Mutating a minibinder against a cyanophycin synthase-like protein

The target is the cyanophycin synthase-like N-terminal domain-containing protein from Armatimonadota bacterium.

Target sequence: MKLTVEMPDPDRFLTSQVPHLPRTLFRLFPRLAMHKCENGLGLTFRQECRQTEIPHLFEHLIIELQSQAQPTAVLRGETEWNWTVDPRGRFHVSVDFENELLALGALRLAERLINALDKRNLDGIDIDAEMNRLSALAKLGRELLGVQAESHWNEEAVATRRTPKRAWGTVALSTEPAV

Starting binder sequence: MSDDDEDEAYIRRFLDADDDDEDEWLFLLNFGGLSLEEEFLILARIILRKRKNKKEIKKKIIKIYKRIKKKKKQ

Predicted structure:
């Protein structure tokens, strides 16, 4: 699953600017803090989130939500950006999945969580009900698609979710705007 | 009407829609308050558009949606 993530404020993309965001997510999902991340320093994800990119946190949240809803193999993700080529605040995120319906449900919930926490207001989100819904989507995804892992080694390319206009890329994280 | 040809006709029209309004539709996804069957249908259409075996997947989507909706209406 490949995403173009656009920060609403291109200068407000670091977790150090929104420290309550990773802190609350780790309280809600304690395993998230223990994710492995290639950072060259052996840091835990909790330590990395003292200052990392919000889209990087978003990537790991999507992975964790999938793993909580359905037993999965180790899922990988990647977050990249190069603002000499792309507009400032644009990130490219990829997240592995075994169940595409679950992955899309996890993406939706992850975005809603980050946006709600950026506004410091979770009142519209019942975490237990949302996790039960993800579990239900996981079952439906297995029924719809069977058990499949994303694979690239012998088929037509998975269509990259690229926005020639504003598709999934406009689902980019809406951190709390000044307004 | 309770789940007959009207529901299936609506579902088929939604699944067959060829529109570039993915952004407005994703905007609706960002609001809470979607039912499970509504969320399933929206997400399943995204999957359907990427697949080559659309006819078989579409049949499964309709079957699943009808089942979820019927279970809720009891």
């Amino acid at each position: 699953m490949k995403l173009t993530v656009e920060m609403p404020d291109p200068d407000r993309f670091l977790t150090s600017q929104v420290p309550h965001l990773p802190r609350t997510l780790f309280r809600l999902f304690p395993r998230l803090a223990m994710h492995k991340c290639e950072n060259g320093l052996g840091l835990t994800f909790r330590q990395e989130c003292r200052q990392t990119e919000i889209p990087h946190l978003f990537e790991h949240l999507i992975i964790e939500l999938q793993s909580q809803a359905q037993p999965t193999a180790v899922l990988r993700g990647e977050t990249e950006w190069n603002w000499t080529v792309d507009p400032r605040g644009r990130f490219h995120v990829s997240v592995d999945f075994e169940n595409e319906l679950l992955a899309l449900g996890a993406l939706r919930l992850a975005e809603r969580l980050i946006n709600a926490l950026d506004k410091r207001n979770l009142d519209g989100i019942d975490i237990d009900a949302e996790m039960n819904r993800l579990s239900a989507l996981a079952k439906l995804g297995r029924e719809l698609l069977g058990v499949q892992a994303e694979s690239h080694w012998n088929e037509e390319a998975v269509a990259t979710r690229r926005t020639p206009k504003r598709a999934w890329g406009t689902v980019a994280l809406s951190t709390e705007p000044a307004v | 009407m309770s789940d007959d040809d009207e529901d299936e006709a609506y579902i088929r029209r939604f699944l067959d829609a060829d529109d570039d309004d993915e952004d407005e539709w994703l905007f609706l996804l960002n609001f809470g308050g979607l039912s499970l069957e509504e969320e399933f249908l929206i997400l399943a259409r995204i999957i359907l558009r990427k697949r080559k075996n659309k006819k078989e997947i579409k049949k499964k989507i309709i079957k699943i949606y009808k089942r979820i909706k019927k279970k809720k209406k009891q």

Every structure and every change in binding described here is computed, not measured.

1. Q: The binder's Asp23, in helix 2, grazes target Arg166, and its Ala44, in helix 3, grazes target Leu101 and Leu144. Would D23W with A44I likely compromise its hold? A: Yes, the predicted hold weakens. Trp23 finds no lasting partner, while Ile44 presses against both leucines. Binder Ile57 and Lys60 gain contacts, but binder Glu22 loses its salt bridge to target Arg161. Crowding at position 44 is plausible, though either mutation could be responsible. The starting design remains the current lead.

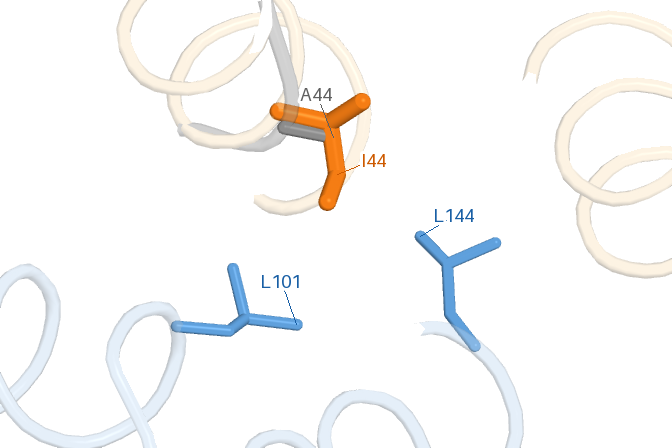
A44I beside target Leu101 and Leu144, with the old side chain in gray, the new one in orange and target residues in blue. In every panel, a dashed line is a polar contact in that particular model; the discussion ignores those that don't recur across predictions.

2. Q: Does predicted binding rise after A44L alone, which replaces the same small side chain near target Leu101 and Leu144? A: No, it falls sharply. Leu44 meets both leucines, but binder Ile46 loses target Leu104 and binder Lys50 loses its salt bridge to target Glu100. The likely reading is that alanine leaves room for helix 3 to sit properly, and extra bulk disturbs its neighbors. Ala44 stays.

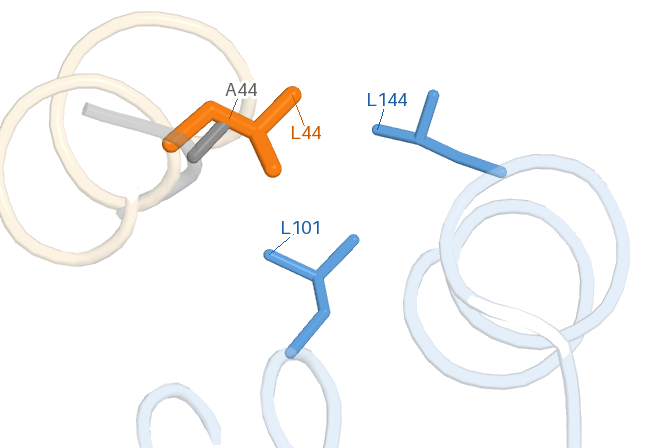
A44L with target Leu101 and Leu144.

3. Q: Binder Ile68, in helix 4, rests against target Leu140. Is the interaction likely to be reinforced by I68L? A: No, it is likely left as is. Leu68 keeps that contact, so either hydrophobic shape seems to serve. Binder Glu39 slips off target Leu137 and the binder's Glu22 bridge disappears, with little net effect. The mutation is not carried forward.

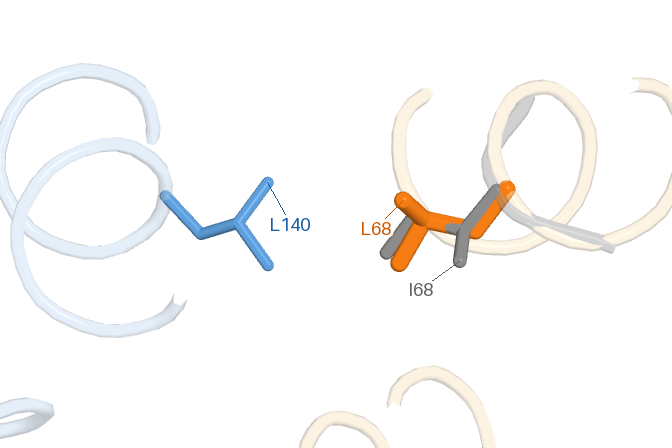
I68L next to target Leu140.

4. Q: Binder Glu39, in helix 3, forms salt bridges with target Arg108 and Arg133 and lies against target Arg108 and Leu137. Binder Lys52, in a loop, has no stable contact. Would skipping E39N with K52E mean missing a better binder? A: No, predicted binding declines, and the pair is set aside. The binder shifts, Asn39 only brushes Arg133 and Leu137, and Glu52 remains unengaged. Asparagine may be too short to reach the arginines usefully, although a contribution from K52E cannot be excluded.

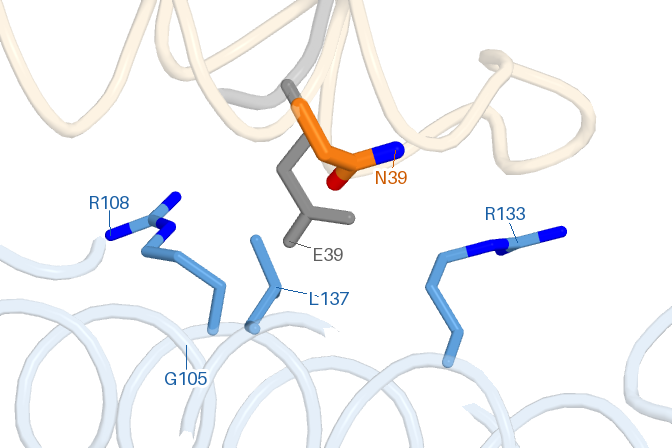
E39N among target Gly105, Arg108, Arg133 and Leu137.

5. Q: Binder Lys55, in helix 4, makes no lasting contact with the target. Is K55P likely to strengthen binding? A: No, it is probably neutral. Pro55 is also away from the interface, and the binder's Glu22 bridge is again lost. Proline often disrupts helices but tends to be tolerated near their beginnings, which may apply here. The current lead is unchanged.

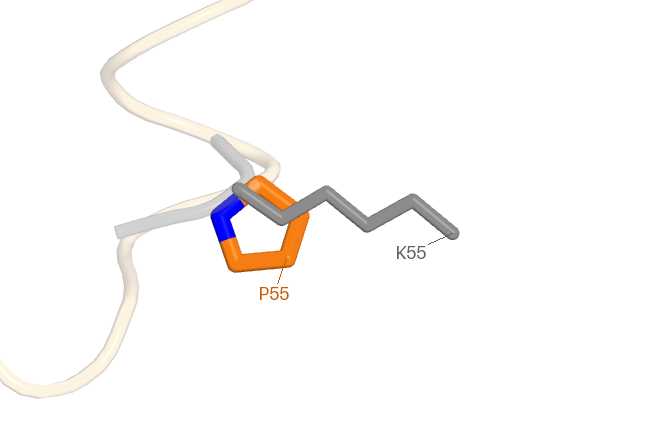
K55P, with no target residue near enough to draw.

6. Q: Gly32, in the loop between binder helices 2 and 3, skims target Arg108 and Arg112. What happens to binding in the G32W variant? A: It likely stays put. Trp32 lies against both arginines, as aromatic rings often do, but binder Glu39 stops packing against Arg108 and the binder's Glu22 bridge goes. Gains and losses may cancel, and Gly32 is retained.

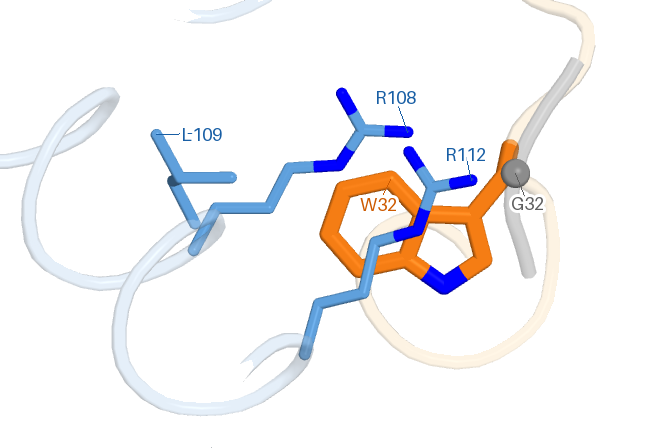
G32W with target Arg108, Leu109 and Arg112.

7. Q: In the same loop, binder Leu34 makes a backbone hydrogen bond to target Arg133. Would L34M likely loosen the binder's grip? A: Unlikely; the modelled grip stays about the same. Met34 keeps the hydrogen bond, though the binder's Glu22 bridge is lost. A contact made through the main chain is probably indifferent to so mild a side-chain swap. Leu34 stays.

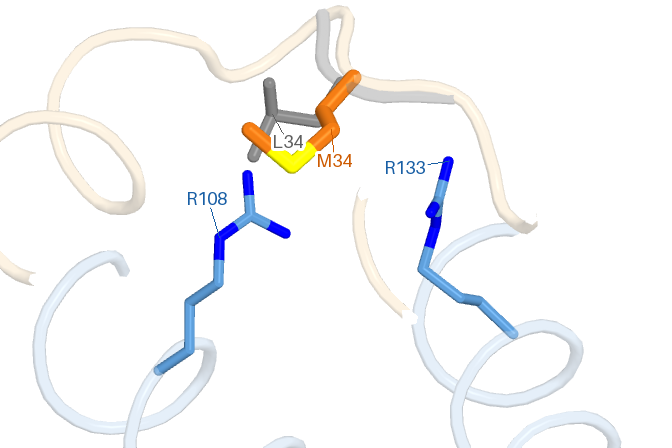
L34M near target Arg108 and Arg133.

8. Q: Binder Asp23 has only a glancing contact with target Arg166. Does computed binding rise after D23N? A: No, it stays flat. Asn23 has no regular partner, and binder Glu22 again parts from target Arg161. Neither the charge at position 23 nor that repeatedly lost salt bridge seems to contribute much. The starting design is still the current lead.

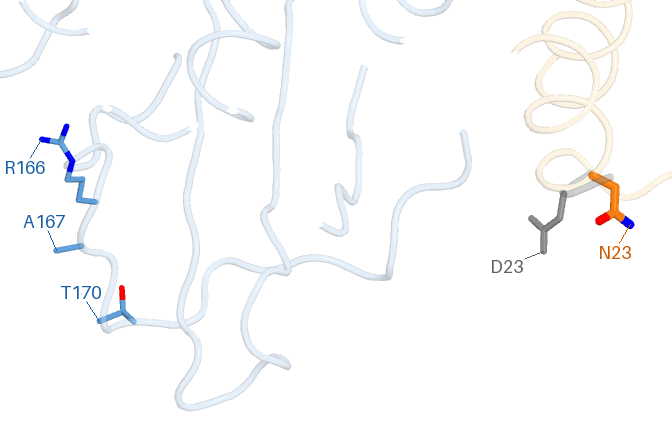
D23N with target Arg166, Ala167 and Thr170.

9. Q: Binder Arg51, in the loop after helix 3, forms a salt bridge with target Glu100. Is R51Y likely to reinforce the interaction? A: No, its predicted strength hardly changes. The binder shifts and loses its Glu22 bridge, while Tyr51 settles against target Leu145 and Trp153. Aromatic packing apparently makes up for the missing charge pair with Glu100. The mutation is not kept.

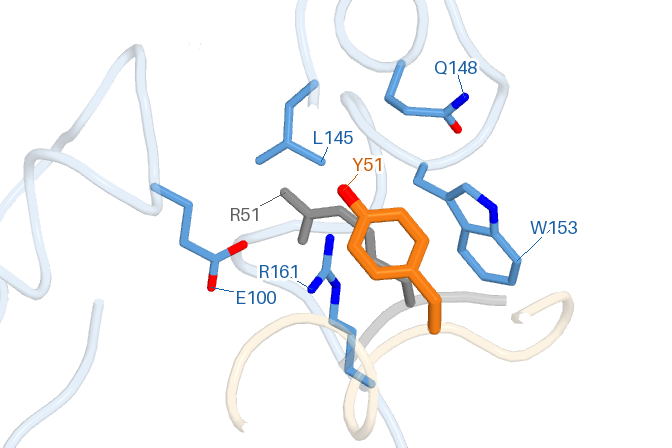
R51Y among target Glu100, Leu145, Gln148, Trp153 and Arg161.

10. Q: E39Q removes the binder charge that pairs with target Arg108 and Arg133 while preserving side-chain length. Would leaving it out mean missing a better binder? A: No, it is predicted to bind about the same, and Glu39 stays. In a shifted pose, Gln39 leans on Arg133 and hydrogen-bonds to it. Binder Phe31 trades its backbone bond to Arg108 for packing, binder Phe40 reaches target Leu144, and the binder's Glu22 bridge goes. Set beside trial 4, this suggests that reach and hydrogen bonding matter more here than charge.

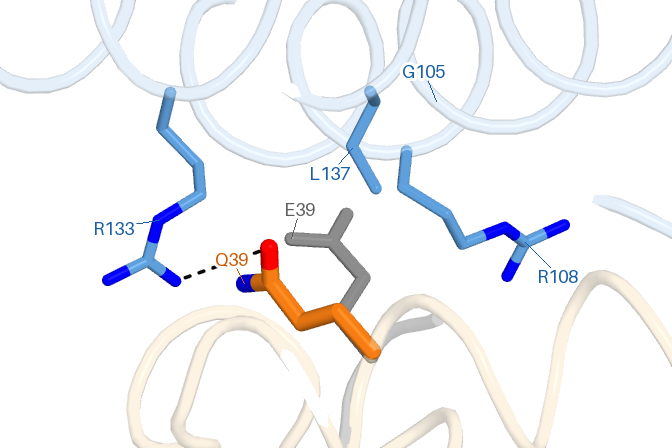
E39Q with target Gly105, Arg108, Arg133 and Leu137.

11. Q: Binder Asp21, in helix 2, has no consistent target contact. Is D21L likely to strengthen binding? A: Yes, predicted binding improves, and this variant becomes the current lead. Leu21 only brushes target Thr175, and the binder's Glu22 bridge is lost, so these contacts do not explain the gain. Removing a charge from a very acidic stretch, or adding a better helix former, may help helix 2 settle.

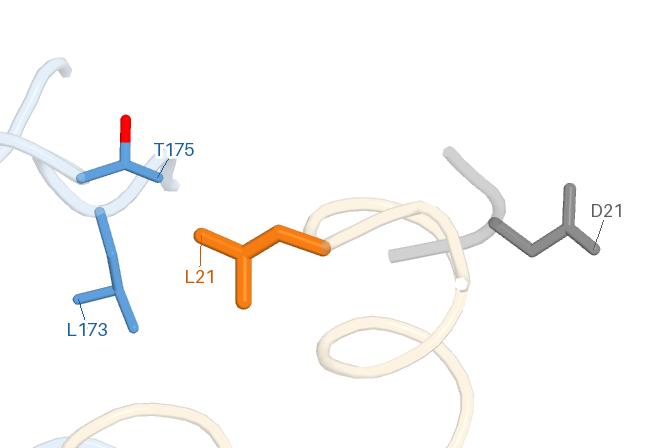
D21L near target Leu173 and Thr175, with the old binder laid onto the new pose.

12. Q: In the current lead, Trp25 of helix 2 lies against target Leu107 and Arg108 and hydrogen-bonds to target Glu111. What happens to binding with W25L? A: It likely goes down. Leu25 holds none of those contacts, and the binder moves. Its Leu29 leaves Glu111 and replaces its Leu28 on Arg108, which its Leu34 now also touches. Leucine lacks both the broad ring and the NH donor of tryptophan, which probably anchor this helix. Trp25 stays.

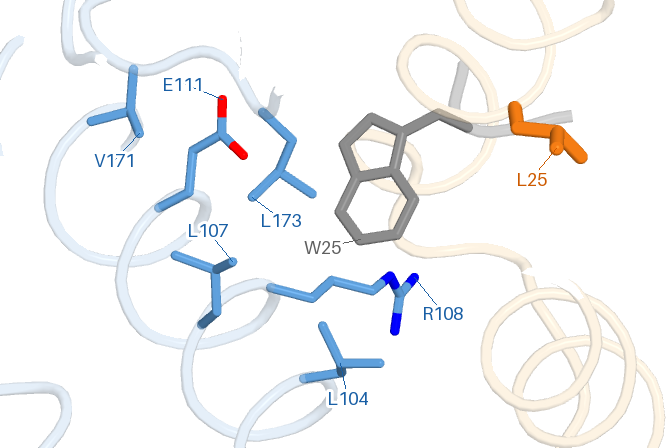
W25L among target Leu104, Leu107, Arg108, Glu111, Val171 and Leu173.

13. Q: In binder helix 3, Leu36 nestles against target Ala136, Leu137 and Leu140, and Phe40 against target Leu101 and Leu140. Would L36Q with F40W likely compromise the hold? A: Yes, a weaker hold is predicted, and neither mutation is kept. Gln36 leaves its hydrophobic patch for target Arg133, while Trp40 keeps the old partners and adds Leu137. Binder Leu43 gains Leu137 as binder Glu39 loses it, and binder Phe31 loses its backbone bond to target Arg108. A polar residue facing a greasy patch is a plausible cause, but so is the larger ring.

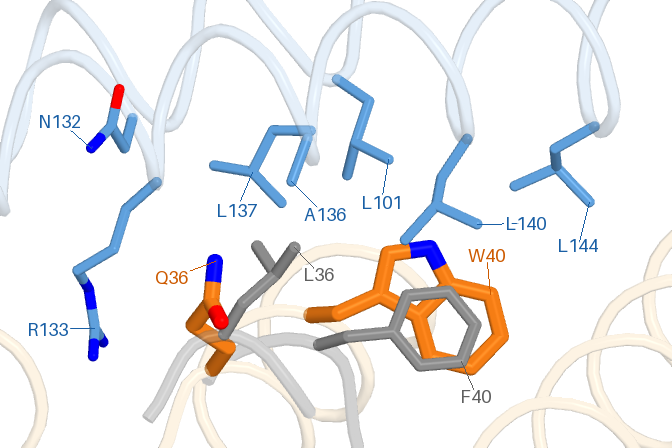
L36Q and F40W with target Leu101, Arg133, Ala136, Leu137, Leu140 and Leu144.

14. Q: Binder Leu21 sits just within reach of target Thr175. Does predicted binding rise after L21I? A: No, it stays level. Ile21 rests against target Ala167, and binder Trp25 picks up target Trp168. The position seems to accept either hydrophobic residue, and added contacts need not bring a benefit. The current lead keeps Leu21.

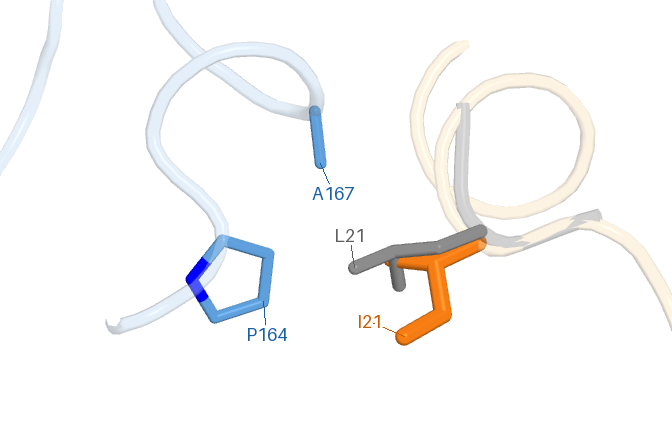
L21I near target Pro164 and Ala167, with the old binder laid onto the new pose.

15. Q: Binder Glu39 pairs with target Arg108 and Arg133. Further along helix 3, Lys50 pairs with target Glu100 and touches target Thr175. Is the interaction likely to be reinforced by E39A with K50R? A: No, it is likely undermined severely. No reliable bound arrangement emerges, so new contacts cannot be described. Alanine can make neither glutamate's salt bridges nor glutamine's hydrogen bond, which makes E39A a suspect, but K50R is not tested alone. The current lead stands.

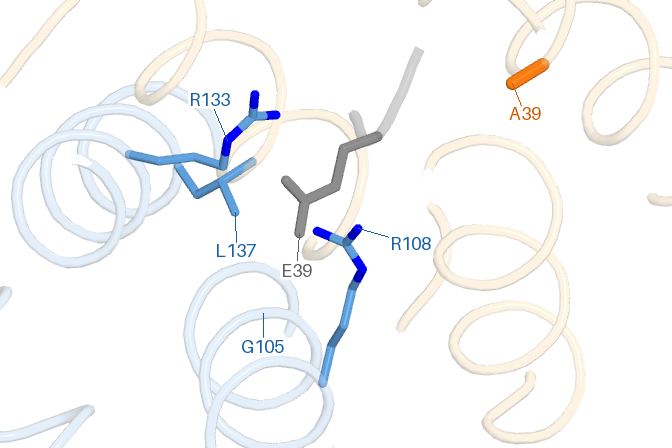
E39A with target Gly105, Arg108, Arg133 and Leu137, the variant laid onto the earlier design's pose.

16. Q: Neither Ile11, in binder helix 1, nor Leu26, in binder helix 2, makes lasting contact with the target. Would passing over I11A with L26E mean missing a better binder? A: Yes, this variant is predicted to bind better and becomes the current lead. Both new residues remain off the interface. Binder Leu36 gains contact with target Arg133, while binder Ser35 loses its backbone bond to it. That small exchange does not clearly explain the gain. An effect on the binder's own fold is possible, and neither mutation can be credited alone.

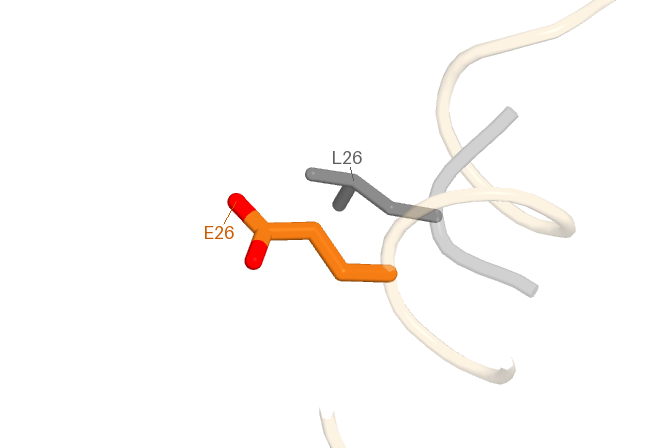
L26E, with no target residue near enough to draw.

17. Q: Binder Ser35, in the loop before helix 3, now only grazes target Arg133, and binder Lys70, in helix 4, has no stable partner. Is S35A with K70R likely to strengthen binding? A: No, the pair is probably neutral and is not kept. Ala35 restores the backbone hydrogen bond to Arg133, while Arg70 stays unengaged. Together with trial 16, this suggests that the bond is dispensable.

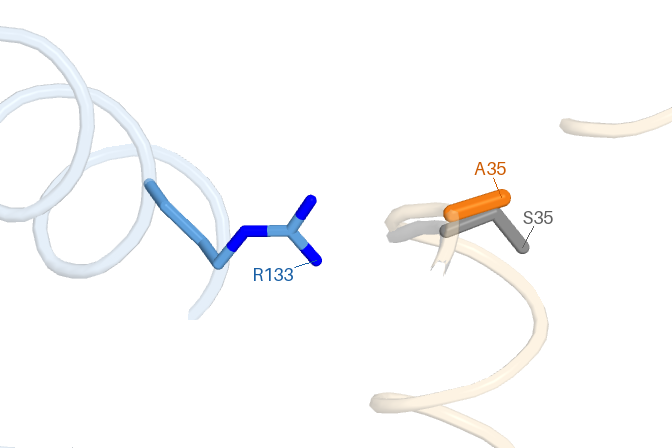
S35A beside target Arg133.

The best design overall is the one from trial 16. It carries I11A, D21L and L26E, has a confidently modelled interface, and is predicted to bind better than the starting design.

Final binder sequence: MSDDDEDEAYARRFLDADDDLEDEWEFLLNFGGLSLEEEFLILARIILRKRKNKKEIKKKIIKIYKRIKKKKKQ

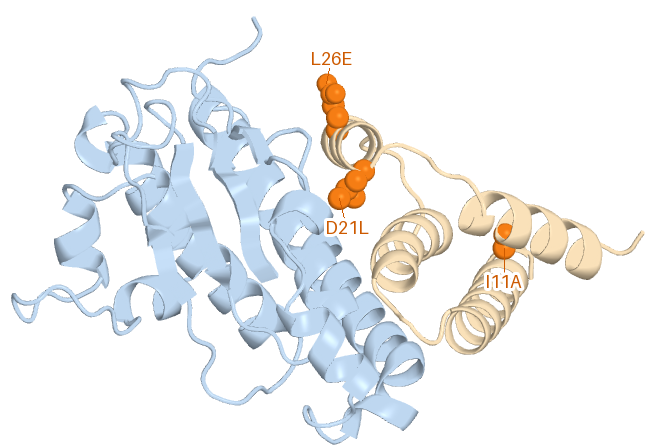
The whole final complex, with the target in pale blue, the binder in pale orange and side chains that differ from the start as orange spheres.

The predictions favor a binder that covers the target's leucine-rich helical surface with closely fitted hydrophobic side chains. Binder Leu36, Phe40, Leu43, Ile46 and Ile47 together cover target Leu101, Leu104, Leu137, Leu140 and Leu145. Binder Ile61, Ile64 and Ile68 extend that cover over target Leu140 and Leu144, with leucine equally acceptable at 68. Position 44 does best as a small alanine.

Around that core, they favor tryptophan at binder position 25, facing target Leu107, Arg108 and Glu111, and a long polar residue at 39, glutamate or glutamine, that reaches target Arg133. Binder Lys50 and Arg51 pair with target Glu100, and binder Arg67 with target Glu143, though tyrosine serves equally at 51. Outside the main interface, leucine or isoleucine at binder position 21 is favored, as is Ala11 combined with Glu26.

The predictions argue most directly against leucine at binder positions 44 and 25. Short side chains at 39, and glutamine at 36 with tryptophan at 40, also look worth avoiding, though that evidence comes from paired mutations.